Substitutions at the interface between an antibody Fv and a PepSY domain-containing protein

The surface covered by the binder consisted mainly of β-strands, where acidic and basic side chains lay among aromatic ones, with a helix and loops at the margins. It belonged to a PepSY domain-containing protein from Comamonadaceae, and the binder was an antibody Fv. All structures and effects described here were predicted by a model, and none was tested in the laboratory.

Target sequence: MKTLTASRLATAALLALGACSSAFAHGKVECPEHPKAEWRPHTELQQKLEKEGWVVRRMEKTPTCYEVYAKDPQGKRIEAFFDPKTFERVEER

Starting Fv: VH: QVQLVQSGAEVKKPGASVKVSCKASGYSDGPLFINWVRQAPRQGLEWMGMINVDFGRTRYAQKFKDRVTMTRDTSTSTVYMELSSLRSEDTAVYYCARLELLDYYGEGTEYWGQGTLVTVSS VL: DIVMTQTPLSLSVTPGQPASISCRSSESLDKGFGKNRLYWYLHKPGQPPQLLIYLVSNRYSGVPDRFSGSGSGTDFTLKISRVEAEDVGVYYCMQSTGFPGTFGGGTKVEIK

Co-folded model of the target and the binder:
Amino acid sequence: MKTLTASRLATAALLALGACSSAFAHGKVECPEHPKAEWRPHTELQQKLEKEGWVVRRMEKTPTCYEVYAKDPQGKRIEAFFDPKTFERVEER
Amino acid sequence: QVQLVQSGAEVKKPGASVKVSCKASGYSDGPLFINWVRQAPRQGLEWMGMINVDFGRTRYAQKFKDRVTMTRDTSTSTVYMELSSLRSEDTAVYYCARLELLDYYGEGTEYWGQGTLVTVSS
Amino acid sequence: DIVMTQTPLSLSVTPGQPASISCRSSESLDKGFGKNRLYWYLHKPGQPPQLLIYLVSNRYSGVPDRFSGSGSGTDFTLKISRVEAEDVGVYYCMQSTGFPGTFGGGTKVEIK
């Protein structure tokens, strides 16, 4: 993701509707909420994943997660979501 | 080489919907995001949204969020952009594009469909 | 949304002469992991947009070296050192540092 300024405005609209808009994308992924000050730098997450053998190709912010598009060490394309404070991977339900 | 082939021109009445297809062929290593960009007559280019073909994840520009739906069919390597509640100002050429140089590291190739003219008139 | 403002709106250029197009963003593009994601496109009627420059200053494959890009922060420039007949069309800057990606209003380049 380039920047998430517009995504914050979209998140406000979601609160007004009370419905999960991510249903269009085969479910949604919500990470534990943390104040933005507690979000660790995305470069630390990228470095962690690259040490694990991932090739990170794209990173985006959602309201609650870092969203990562990468290749794993075997070259398989991966979509993954991470808690921006703990860097734990959060699975789609 | 990736090629993007779009469905043909359409004429619609106000209030209707249009669904434009974009079939991808060929091989690419990068993330499979298909972007949709339109240009109305005498207007500039306008980004509408994108869909990841492998995972189905969508993101829409706020202007279109309530009227656009993007879907994919992985078995045919085809994405669809559906725009509902059409108005005369939606008359435009609609392009699908794989914009690999928008990746985080700025690597890859740009591929554009040929464009689909959608005309909305009463 | 980040607003991209292009100047001038049009240029009428004698063949072989230089052209310069300015693009200004409403917020700095020099931040975050999407920093300096600034692109230049040429759009000719009946064709898809053609990428010329990516990430401010890199020429896309097949683009002649008479095209160059520069800038940082909020101010960006596309230069054509010697305009040729095939360079006619509408030029757009585009940013993807912010969401949504946004295009400038366009600069029409004509031969006089």
């Amino acid at each position: 993701m380039k920047t998430l300024t517009a995504s914050r405005l979209a998140t406000a609209a979601l609160l007004a509707l009370g419905a999960c808009s991510s249903a269009f994308a085969h479910g949604k992924v919500e990470c534990p909420e943390h104040p933005k000050a507690e979000w660790r730098p995305h470069t630390e997450l990228q470095q962690k994943l690259e040490k694990e053998g991932w090739v990170v190709r794209r990173m985006e912010k959602t309201p609650t997660c870092y969203e990562v598009y990468a290749k794993d060490p075997q070259g398989k394309r991966i979509e993954a979501f991470f808690d921006p404070k703990t860097f734990e991977r959060v699975e789609e339900r | 080489q990736v090629q993007l082939v779009q469905s043909g021109a359409e004429v619609k009445k106000p209030g209707a919907s249009v669904k434009v297809s974009c079939k991808a062929s060929g091989y690419s290593d990068g993330p499979l995001f298909i972007n949709w960009v339109r240009q109305a007559p005498r207007q500039g280019l306008e980004w509408m949204g994108m869909i990841n073909v492998d995972f189905g994840r969508t993101r829409y520009a706020q202007k279109f969020k309530d009227r656009v739906t993007m879907t994919r069919d992985t078995s045919t390597s085809t994405v669809y952009m559906e725009l509902s509640s059409l108005r005369s100002e939606d008359t435009a050429v609609y392009y699908c594009a794989r914009l690999e140089l928008l990746d985080y590291y700025g690597e890859g190739t740009e591929y554009w469909g040929q464009g689909t003219l959608v005309t909305v008139s009463s | 949304d980040i607003v991209m403002t292009q100047t001038p709106l049009s240029l009428s250029v004698t063949p072989g002469q230089p052209a310069s197009i300015s693009c200004r963003s409403s917020e700095s593009l020099d931040k975050g992991f999407g920093k300096n994601r600034l692109y230049w496109y040429l759009h000719k009627p009946g064709q898809p947009p053609q990428l010329l420059i990516y990430l401010v200053s890199n020429r896309y494959s097949g683009v002649p070296d008479r095209f160059s890009g520069s800038g940082s922060g909020t101010d960006f420039t596309l230069k054509i050192s010697r305009v040729e007949a095939e360079d006619v069309g509408v030029y757009y800057c585009m940013q993807s540092t912010g969401f949504p990606g946004t295009f400038g209003g366009g600069t029409k380049v004509e031969i006089k």

Numbering runs sequentially along each chain. Binder residues are marked heavy or light, and unmarked residues are the target's. Each mutant was made from, and compared with, the best design so far, called the working design.

The first mutant, light T97A + light G98E, altered two CDR-L3 residues that had no consistent contact with the target. With these substitutions, predicted affinity held about steady, and the starting design was retained. Neither new residue engaged the target, although the binder shifted and heavy R59 exchanged its salt bridge to E60 for one to E67.

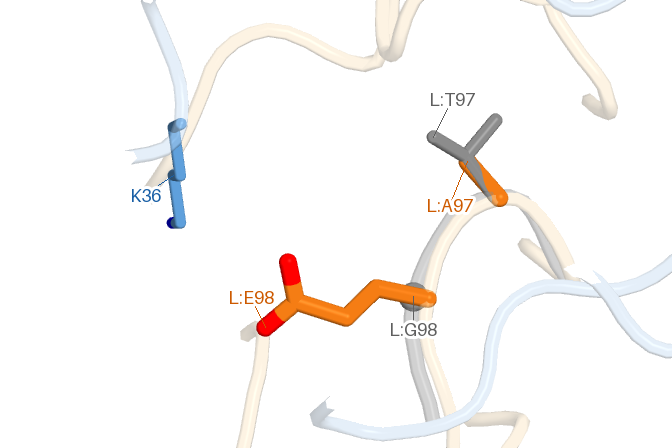
Light T97A + light G98E near target K36, with the old binder laid onto the new pose, old side chains in gray, new ones in orange and target residues in blue. In every panel, a dashed line is a polar contact in that particular model; some don't hold up in repeat predictions, and the text doesn't count them.

Heavy F33R + heavy R57K replaced a CDR-H1 ring resting on R58 and Y69, and a CDR-H2 arginine that lay against F81 and formed salt bridges with E79 and E92. The prediction: a far worse binder. No reliable binding geometry emerged. A positive charge beside R58 may have been repelled, and lysine may have failed to span the two glutamates.

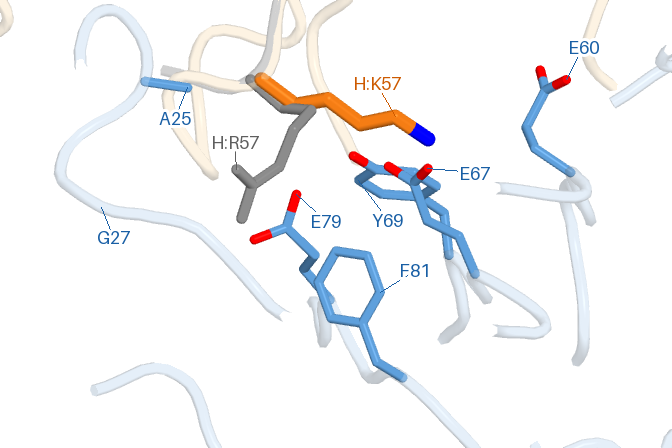
Heavy R57K laid onto the earlier pose, with target E67, Y69, E79 and F81.

Heavy G30N + heavy R57K paired the same lysine with a change to a CDR-H1 glycine that grazed target R57 and R77. Set against the working design, this mutant was a much weaker binder in the model and could not be placed with confidence. Suspicion fell on the shared lysine, though losing glycine's flexibility could also have mattered.

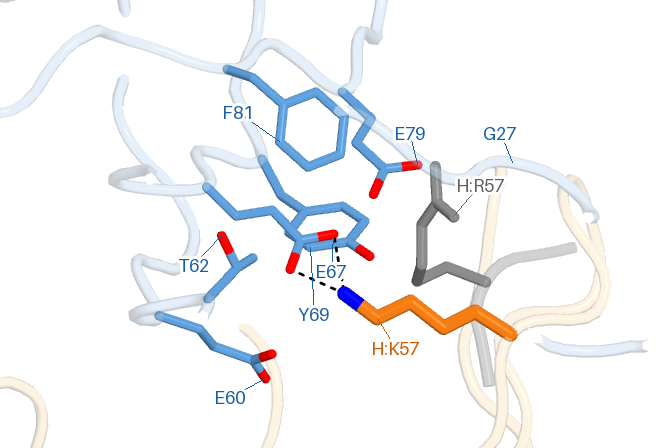
Heavy R57K among target G27, E67, Y69, E79 and F81.

Heavy R57Y + heavy Y105I changed that arginine along with a CDR-H3 tyrosine that hydrogen-bonded to Q46 and E50 and leaned on V56. When the binder carried both, its computed affinity fell sharply. Its placement was uncertain, but tyrosine cannot form the arginine's salt bridges, nor isoleucine the tyrosine's side-chain hydrogen bonds, so either loss could have contributed.

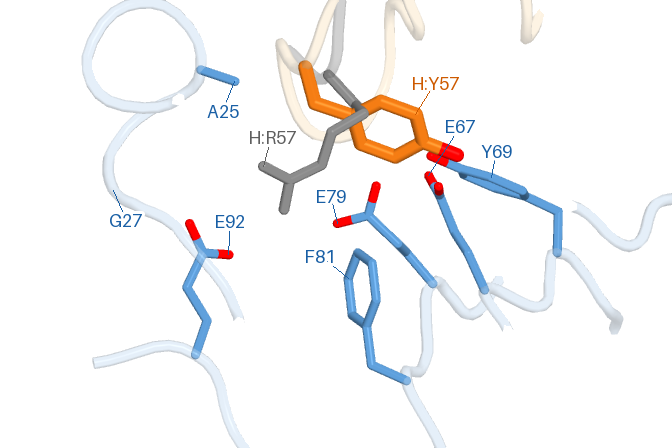
Heavy R57Y laid onto the earlier pose, with target E79, F81 and E92.

Light S96N + light F99H involved two CDR-L3 residues without lasting target contacts. The modelled result: a better binder, which became the working design. Light N96 only brushed R58, and light H99 brushed K61. The benefit may have been indirect, since heavy R59 gained a salt bridge to E67, and light K31 and light G32 gained backbone hydrogen bonds to K61 and H42, respectively.

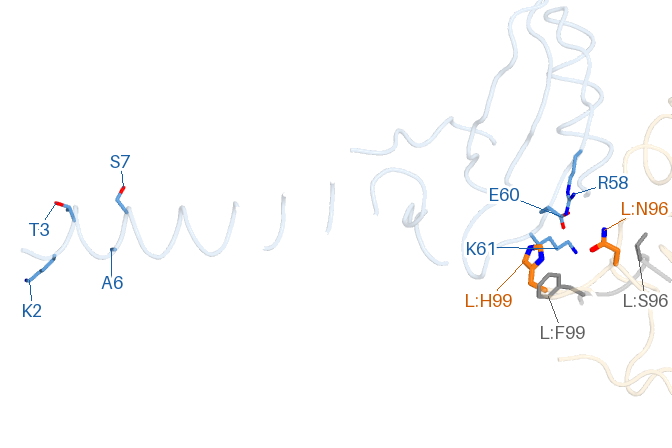
Light S96N + light F99H with target R58, E60 and K61.

Light F33I + light K35P replaced a CDR-L1 ring lying against H42, M59, E60 and K61, and a lysine with no steady partner. Relative to the working design, the mutant was predicted to bind more weakly. Isoleucine kept the ring's contacts and added Y66. The cost may have come from proline constraining the loop, or from light R37 approaching the like-charged R58.

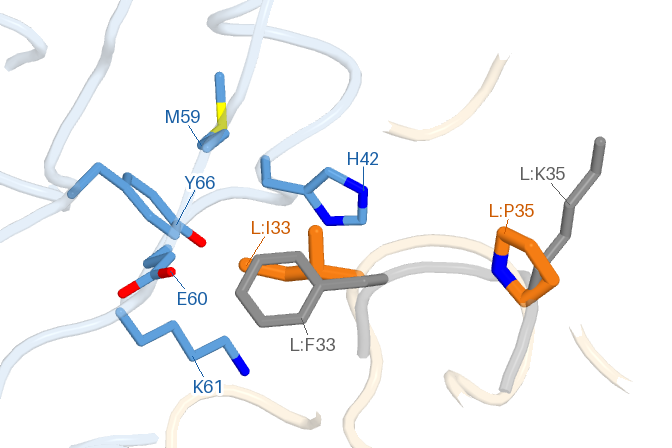
Light F33I + light K35P, with the old binder laid onto the new pose, beside target H42, M59, E60, K61 and Y66.

Heavy R57K + heavy Y104V altered the arginine bridging E79 and E92, and a CDR-H3 tyrosine packed against Q46 and M59. With this pair in place, expected affinity dropped steeply, and no dependable complex was obtained. The lysine had now fared alike with three different partners, suggesting a need for arginine's reach and broad guanidinium group.

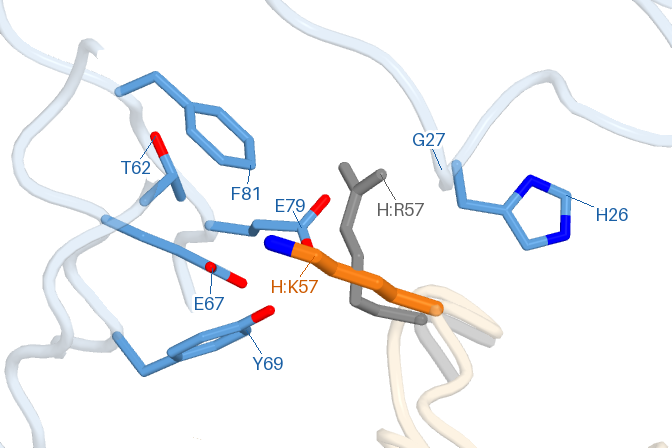
Heavy R57K laid onto the earlier pose, with target G27, E67, E79 and F81.

Light F33I + light P100I again replaced the ring beside H42 and M59 through K61, now with a CDR-L3 proline that made no regular contact. The prediction: a better binder, adopted as the working design. Light I33 again reached Y66. Light I100 found no steady partner, but light G98 gained a backbone hydrogen bond to E60 and light H99 settled against R58, perhaps because removing proline let the loop adjust. Light R37 approached R58 here too, making that repulsion a less likely explanation for the result with light K35P.

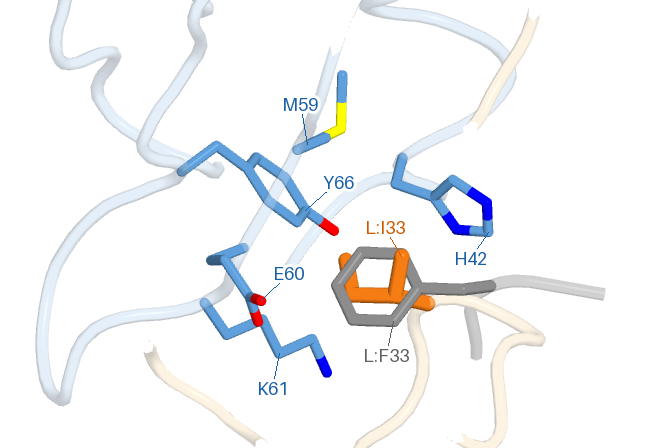
Light F33I with target H42, M59, E60, K61 and Y66.

Heavy R57I + heavy Y104V removed the arginine contacting G27, E79, F81 and E92, and the tyrosine contacting Q46, R58 and M59. Compared with the working design, this was a weaker binder in the model. The Fv shifted, bringing heavy I57 onto F24 and H26, and heavy V104 onto H42, M59 and K61. These contacts apparently did not repay the lost salt bridges.

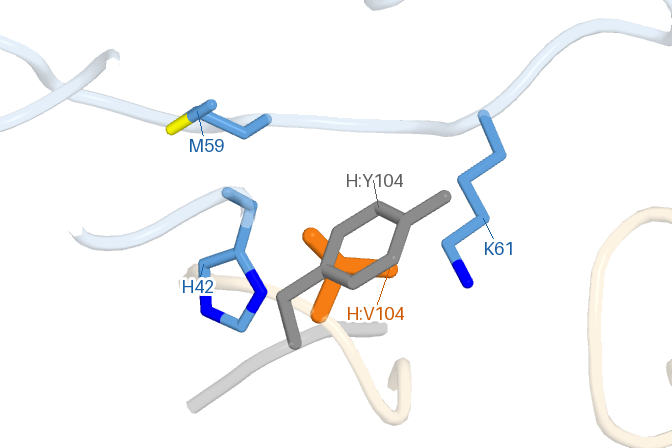
Heavy Y104V, with the old binder laid onto the new pose, beside target H42, M59 and K61.

Heavy L102P + light I33F changed a CDR-H3 leucine resting on target R57 and reverted the isoleucine that reached Y66. When the binder carried them, predicted affinity fell. Proline scarcely met target R57, and phenylalanine missed Y66. The binder also moved, and CDR-H1 lost its salt bridge to K71 and backbone hydrogen bonds to R77, plausibly outweighing new bonds to R58 and E79.

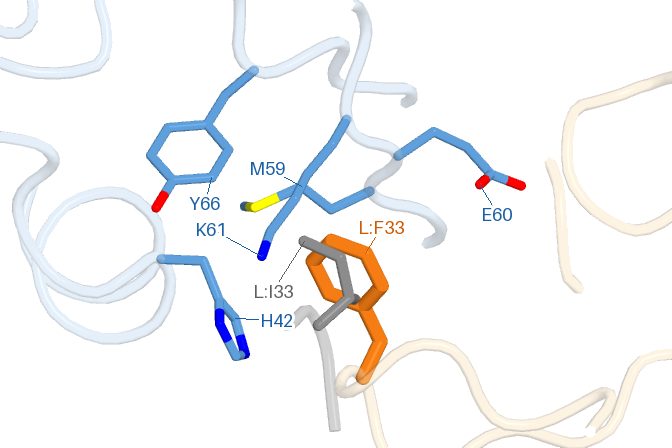
Light I33F with target H42, M59, E60, K61 and Y66.

Heavy D103N + light I33A neutralized a CDR-H3 aspartate at the edge of target R57 and R58, and shortened the isoleucine on the H42 patch. The computed outcome: a far worse binder. In a shifted complex, heavy N103 met E60, light A33 met T62, and heavy R59 lost its salt bridge to E67. Alanine was probably too small for the patch, although the lost charge may also have counted.

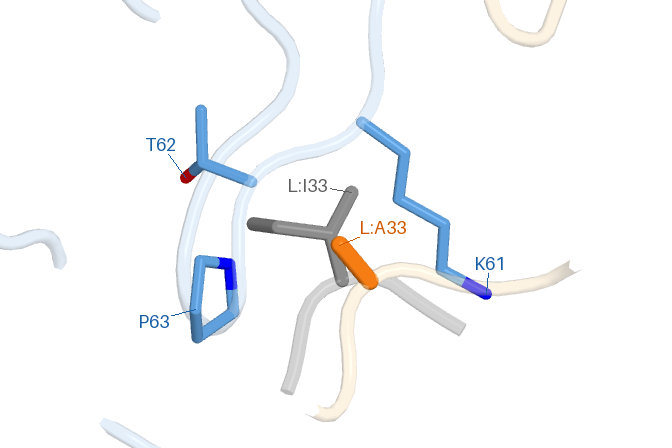
Light I33A, with the old binder laid onto the new pose, beside target K61, T62 and P63.

Heavy P31F + heavy R57K exchanged a CDR-H1 proline lying on target R57 and Y69, and the arginine paired with E79 and E92. Set against the working design, the mutant was a weaker predicted binder. Phenylalanine added contacts with A70 and R77, but lysine held only E79, giving up G27, F81 and E92. This supported the inference that charge alone was insufficient there.

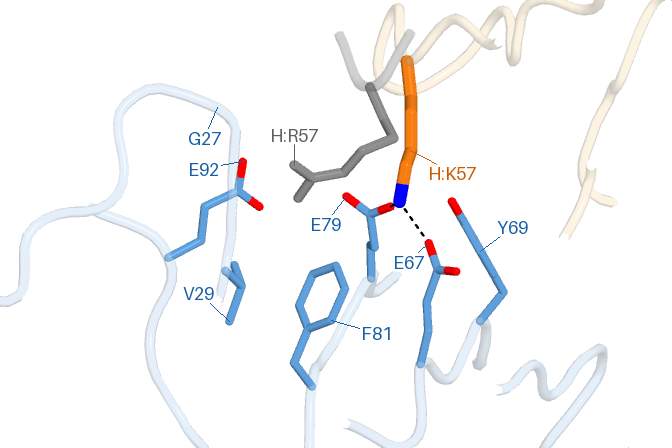
Heavy R57K with target G27, E79, F81 and E92.

Light G32S + light R37Y changed two CDR-L1 residues. The glycine made a backbone hydrogen bond to H42, while the arginine, though near R58, paired with E60 and bonded to the M59 backbone. With both replaced, modelled affinity declined. The binder shifted, serine merely skimmed E60, and tyrosine lay against R58. Relief of the repulsion seemed not to offset the lost polar bonds.

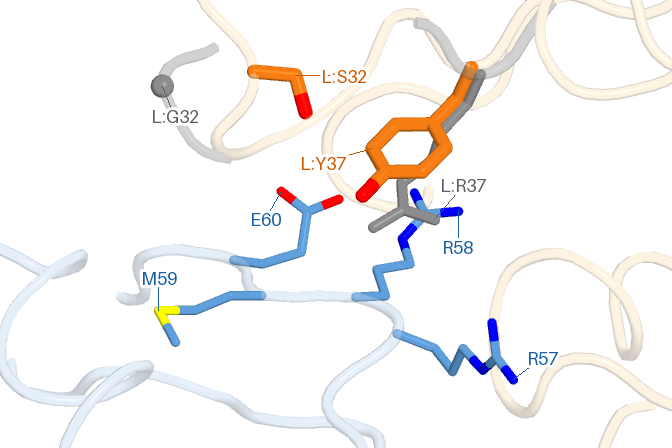
Light G32S + light R37Y, with the old binder laid onto the new pose, beside target R57, R58, M59 and E60.

Heavy N52A + light H99F shortened a CDR-H2 asparagine that hardly reached Y69 and restored phenylalanine where histidine lay on R58 and E60. The prediction: a better binder, carried forward as the working design. Both new residues packed against Y69, and light F99 also reached E67 while keeping R58 and E60. Nonpolar groups probably fitted more snugly around the target's tyrosine, though their contributions could not be separated.

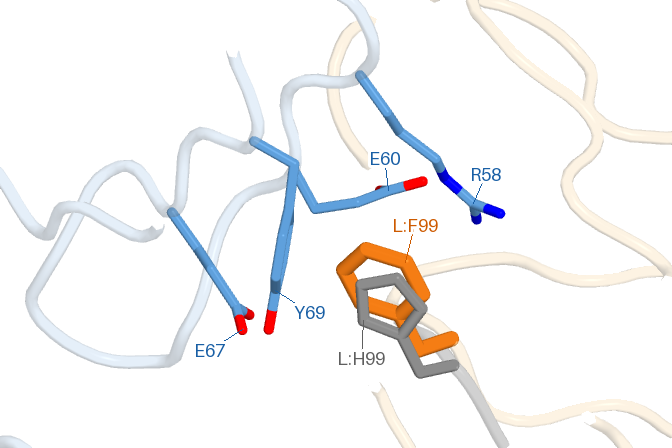
Light H99F with target R58, E60, E67 and Y69.

Heavy F55N + light K31E replaced a CDR-H2 ring spanning Y69, R77, I78 and E79, and a CDR-L1 lysine in marginal contact with K61. Beside the working design, this mutant was predicted to bind far more weakly. Asparagine offered only a hydrogen bond to E79, light E31 had no stable partner, and heavy A52 lost Y69. Loss of the ring's broad packing was the likelier cause.

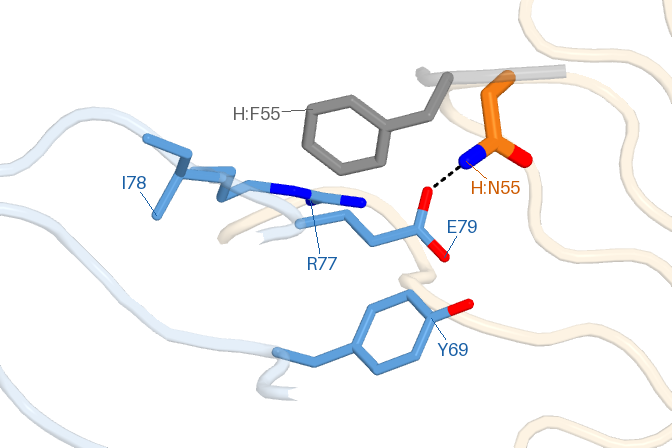
Heavy F55N with target Y69, R77, I78 and E79.

Heavy A52N + light I33F reverted the alanine on Y69 and the isoleucine on H42 and M59 through K61. With the original residues back, expected affinity fell. Asparagine made only glancing contact with Y69, which may explain the decline. Here phenylalanine reached Y66 while isoleucine had not, so that contact could not account for a preference between them.

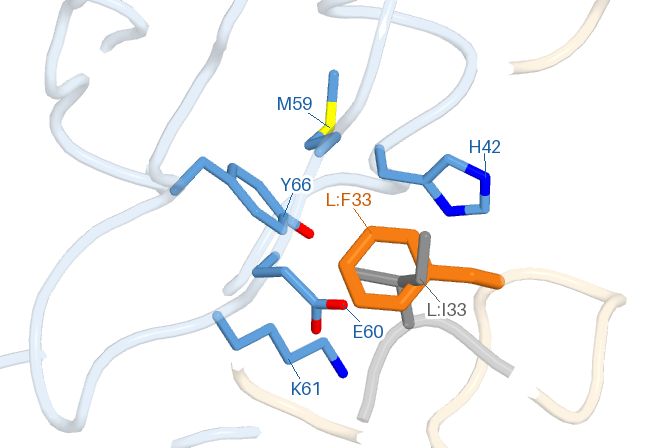
Light I33F beside target H42, M59, E60, K61 and Y66.

Heavy R57G + light I33H removed the arginine, by now bridging E67, E79 and E92, and put a polar ring in place of the isoleucine on the H42 patch. The modelled result: a far worse binder, with no trustworthy placement. Leaving the acidic cluster without this partner was a probable cause, though histidine may have added to it.

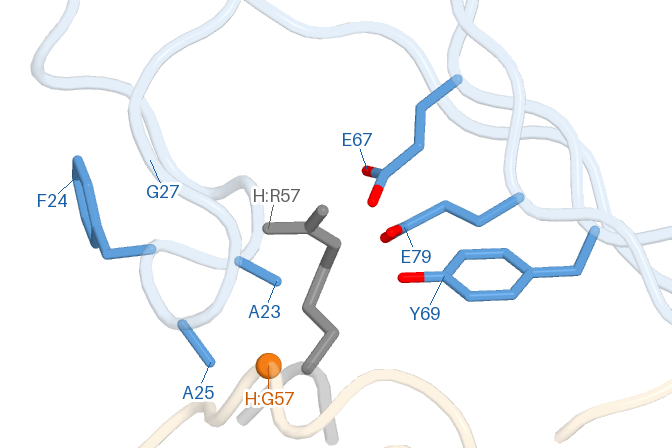
Heavy R57G with target G27, E67, Y69 and E79.

Heavy F33W + light N96V enlarged the ring on R58 and Y69 and replaced an asparagine that made a backbone hydrogen bond to R58. Set against the working design, the mutant was computed to be a much weaker binder. Both positions kept their contacts, but heavy A52 lost Y69 and light G98 lost its bond to E60. Crowding was possible, yet the contacts did not fully explain so large a drop.

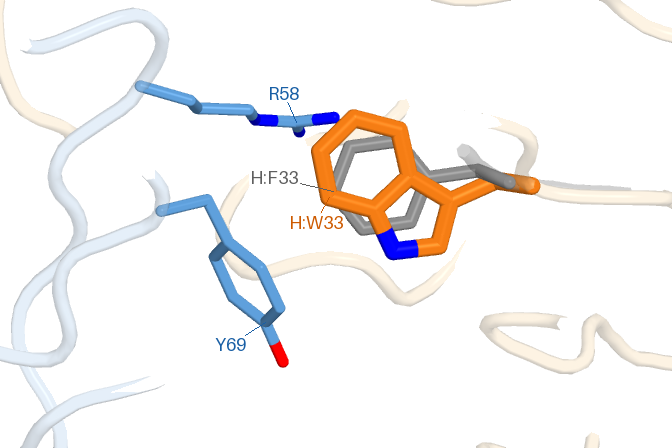
Heavy F33W with target R58 and Y69.

The best design overall was the one produced by heavy N52A + light H99F. It differed from the start by heavy N52A + light F33I + light S96N + light P100I, light position 99 having returned to phenylalanine. It was predicted to bind far better than the starting Fv, and its interface was modelled with confidence.

Final Fv: VH: QVQLVQSGAEVKKPGASVKVSCKASGYSDGPLFINWVRQAPRQGLEWMGMIAVDFGRTRYAQKFKDRVTMTRDTSTSTVYMELSSLRSEDTAVYYCARLELLDYYGEGTEYWGQGTLVTVSS VL: DIVMTQTPLSLSVTPGQPASISCRSSESLDKGIGKNRLYWYLHKPGQPPQLLIYLVSNRYSGVPDRFSGSGSGTDFTLKISRVEAEDVGVYYCMQNTGFIGTFGGGTKVEIK

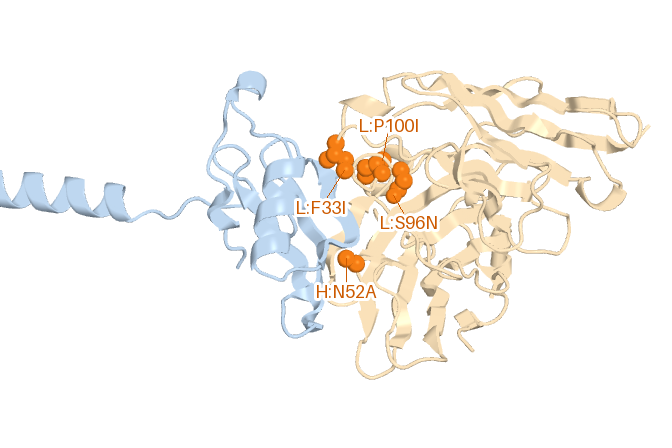
The final complex, with the target in pale blue, the binder in pale orange and side chains that differ from the start as orange spheres.

Because substitutions came in pairs, preferences at single positions remained inferences. The predictions most consistently favored arginine at heavy 57, facing E67, E79, E92 and F81. Around Y69 and R58 they favored close nonpolar packing, with phenylalanine at heavy 33, heavy 55 and light 99 and a small alanine at heavy 52. Isoleucine at light 33 suited the patch formed by H42 and M59 through K61, in a design that also carried light N96 and light I100. Complementary charges completed the interface: heavy D29 with K71, heavy D54 with R77, heavy R59 with E67 and light R37 with E60.

The predictions disfavored every mutant that replaced heavy R57, even with lysine. They also went against those that put arginine or tryptophan at heavy 33, a small polar residue at heavy 55, alanine or histidine at light 33, tyrosine at light 37, or proline at light 35 or heavy 102.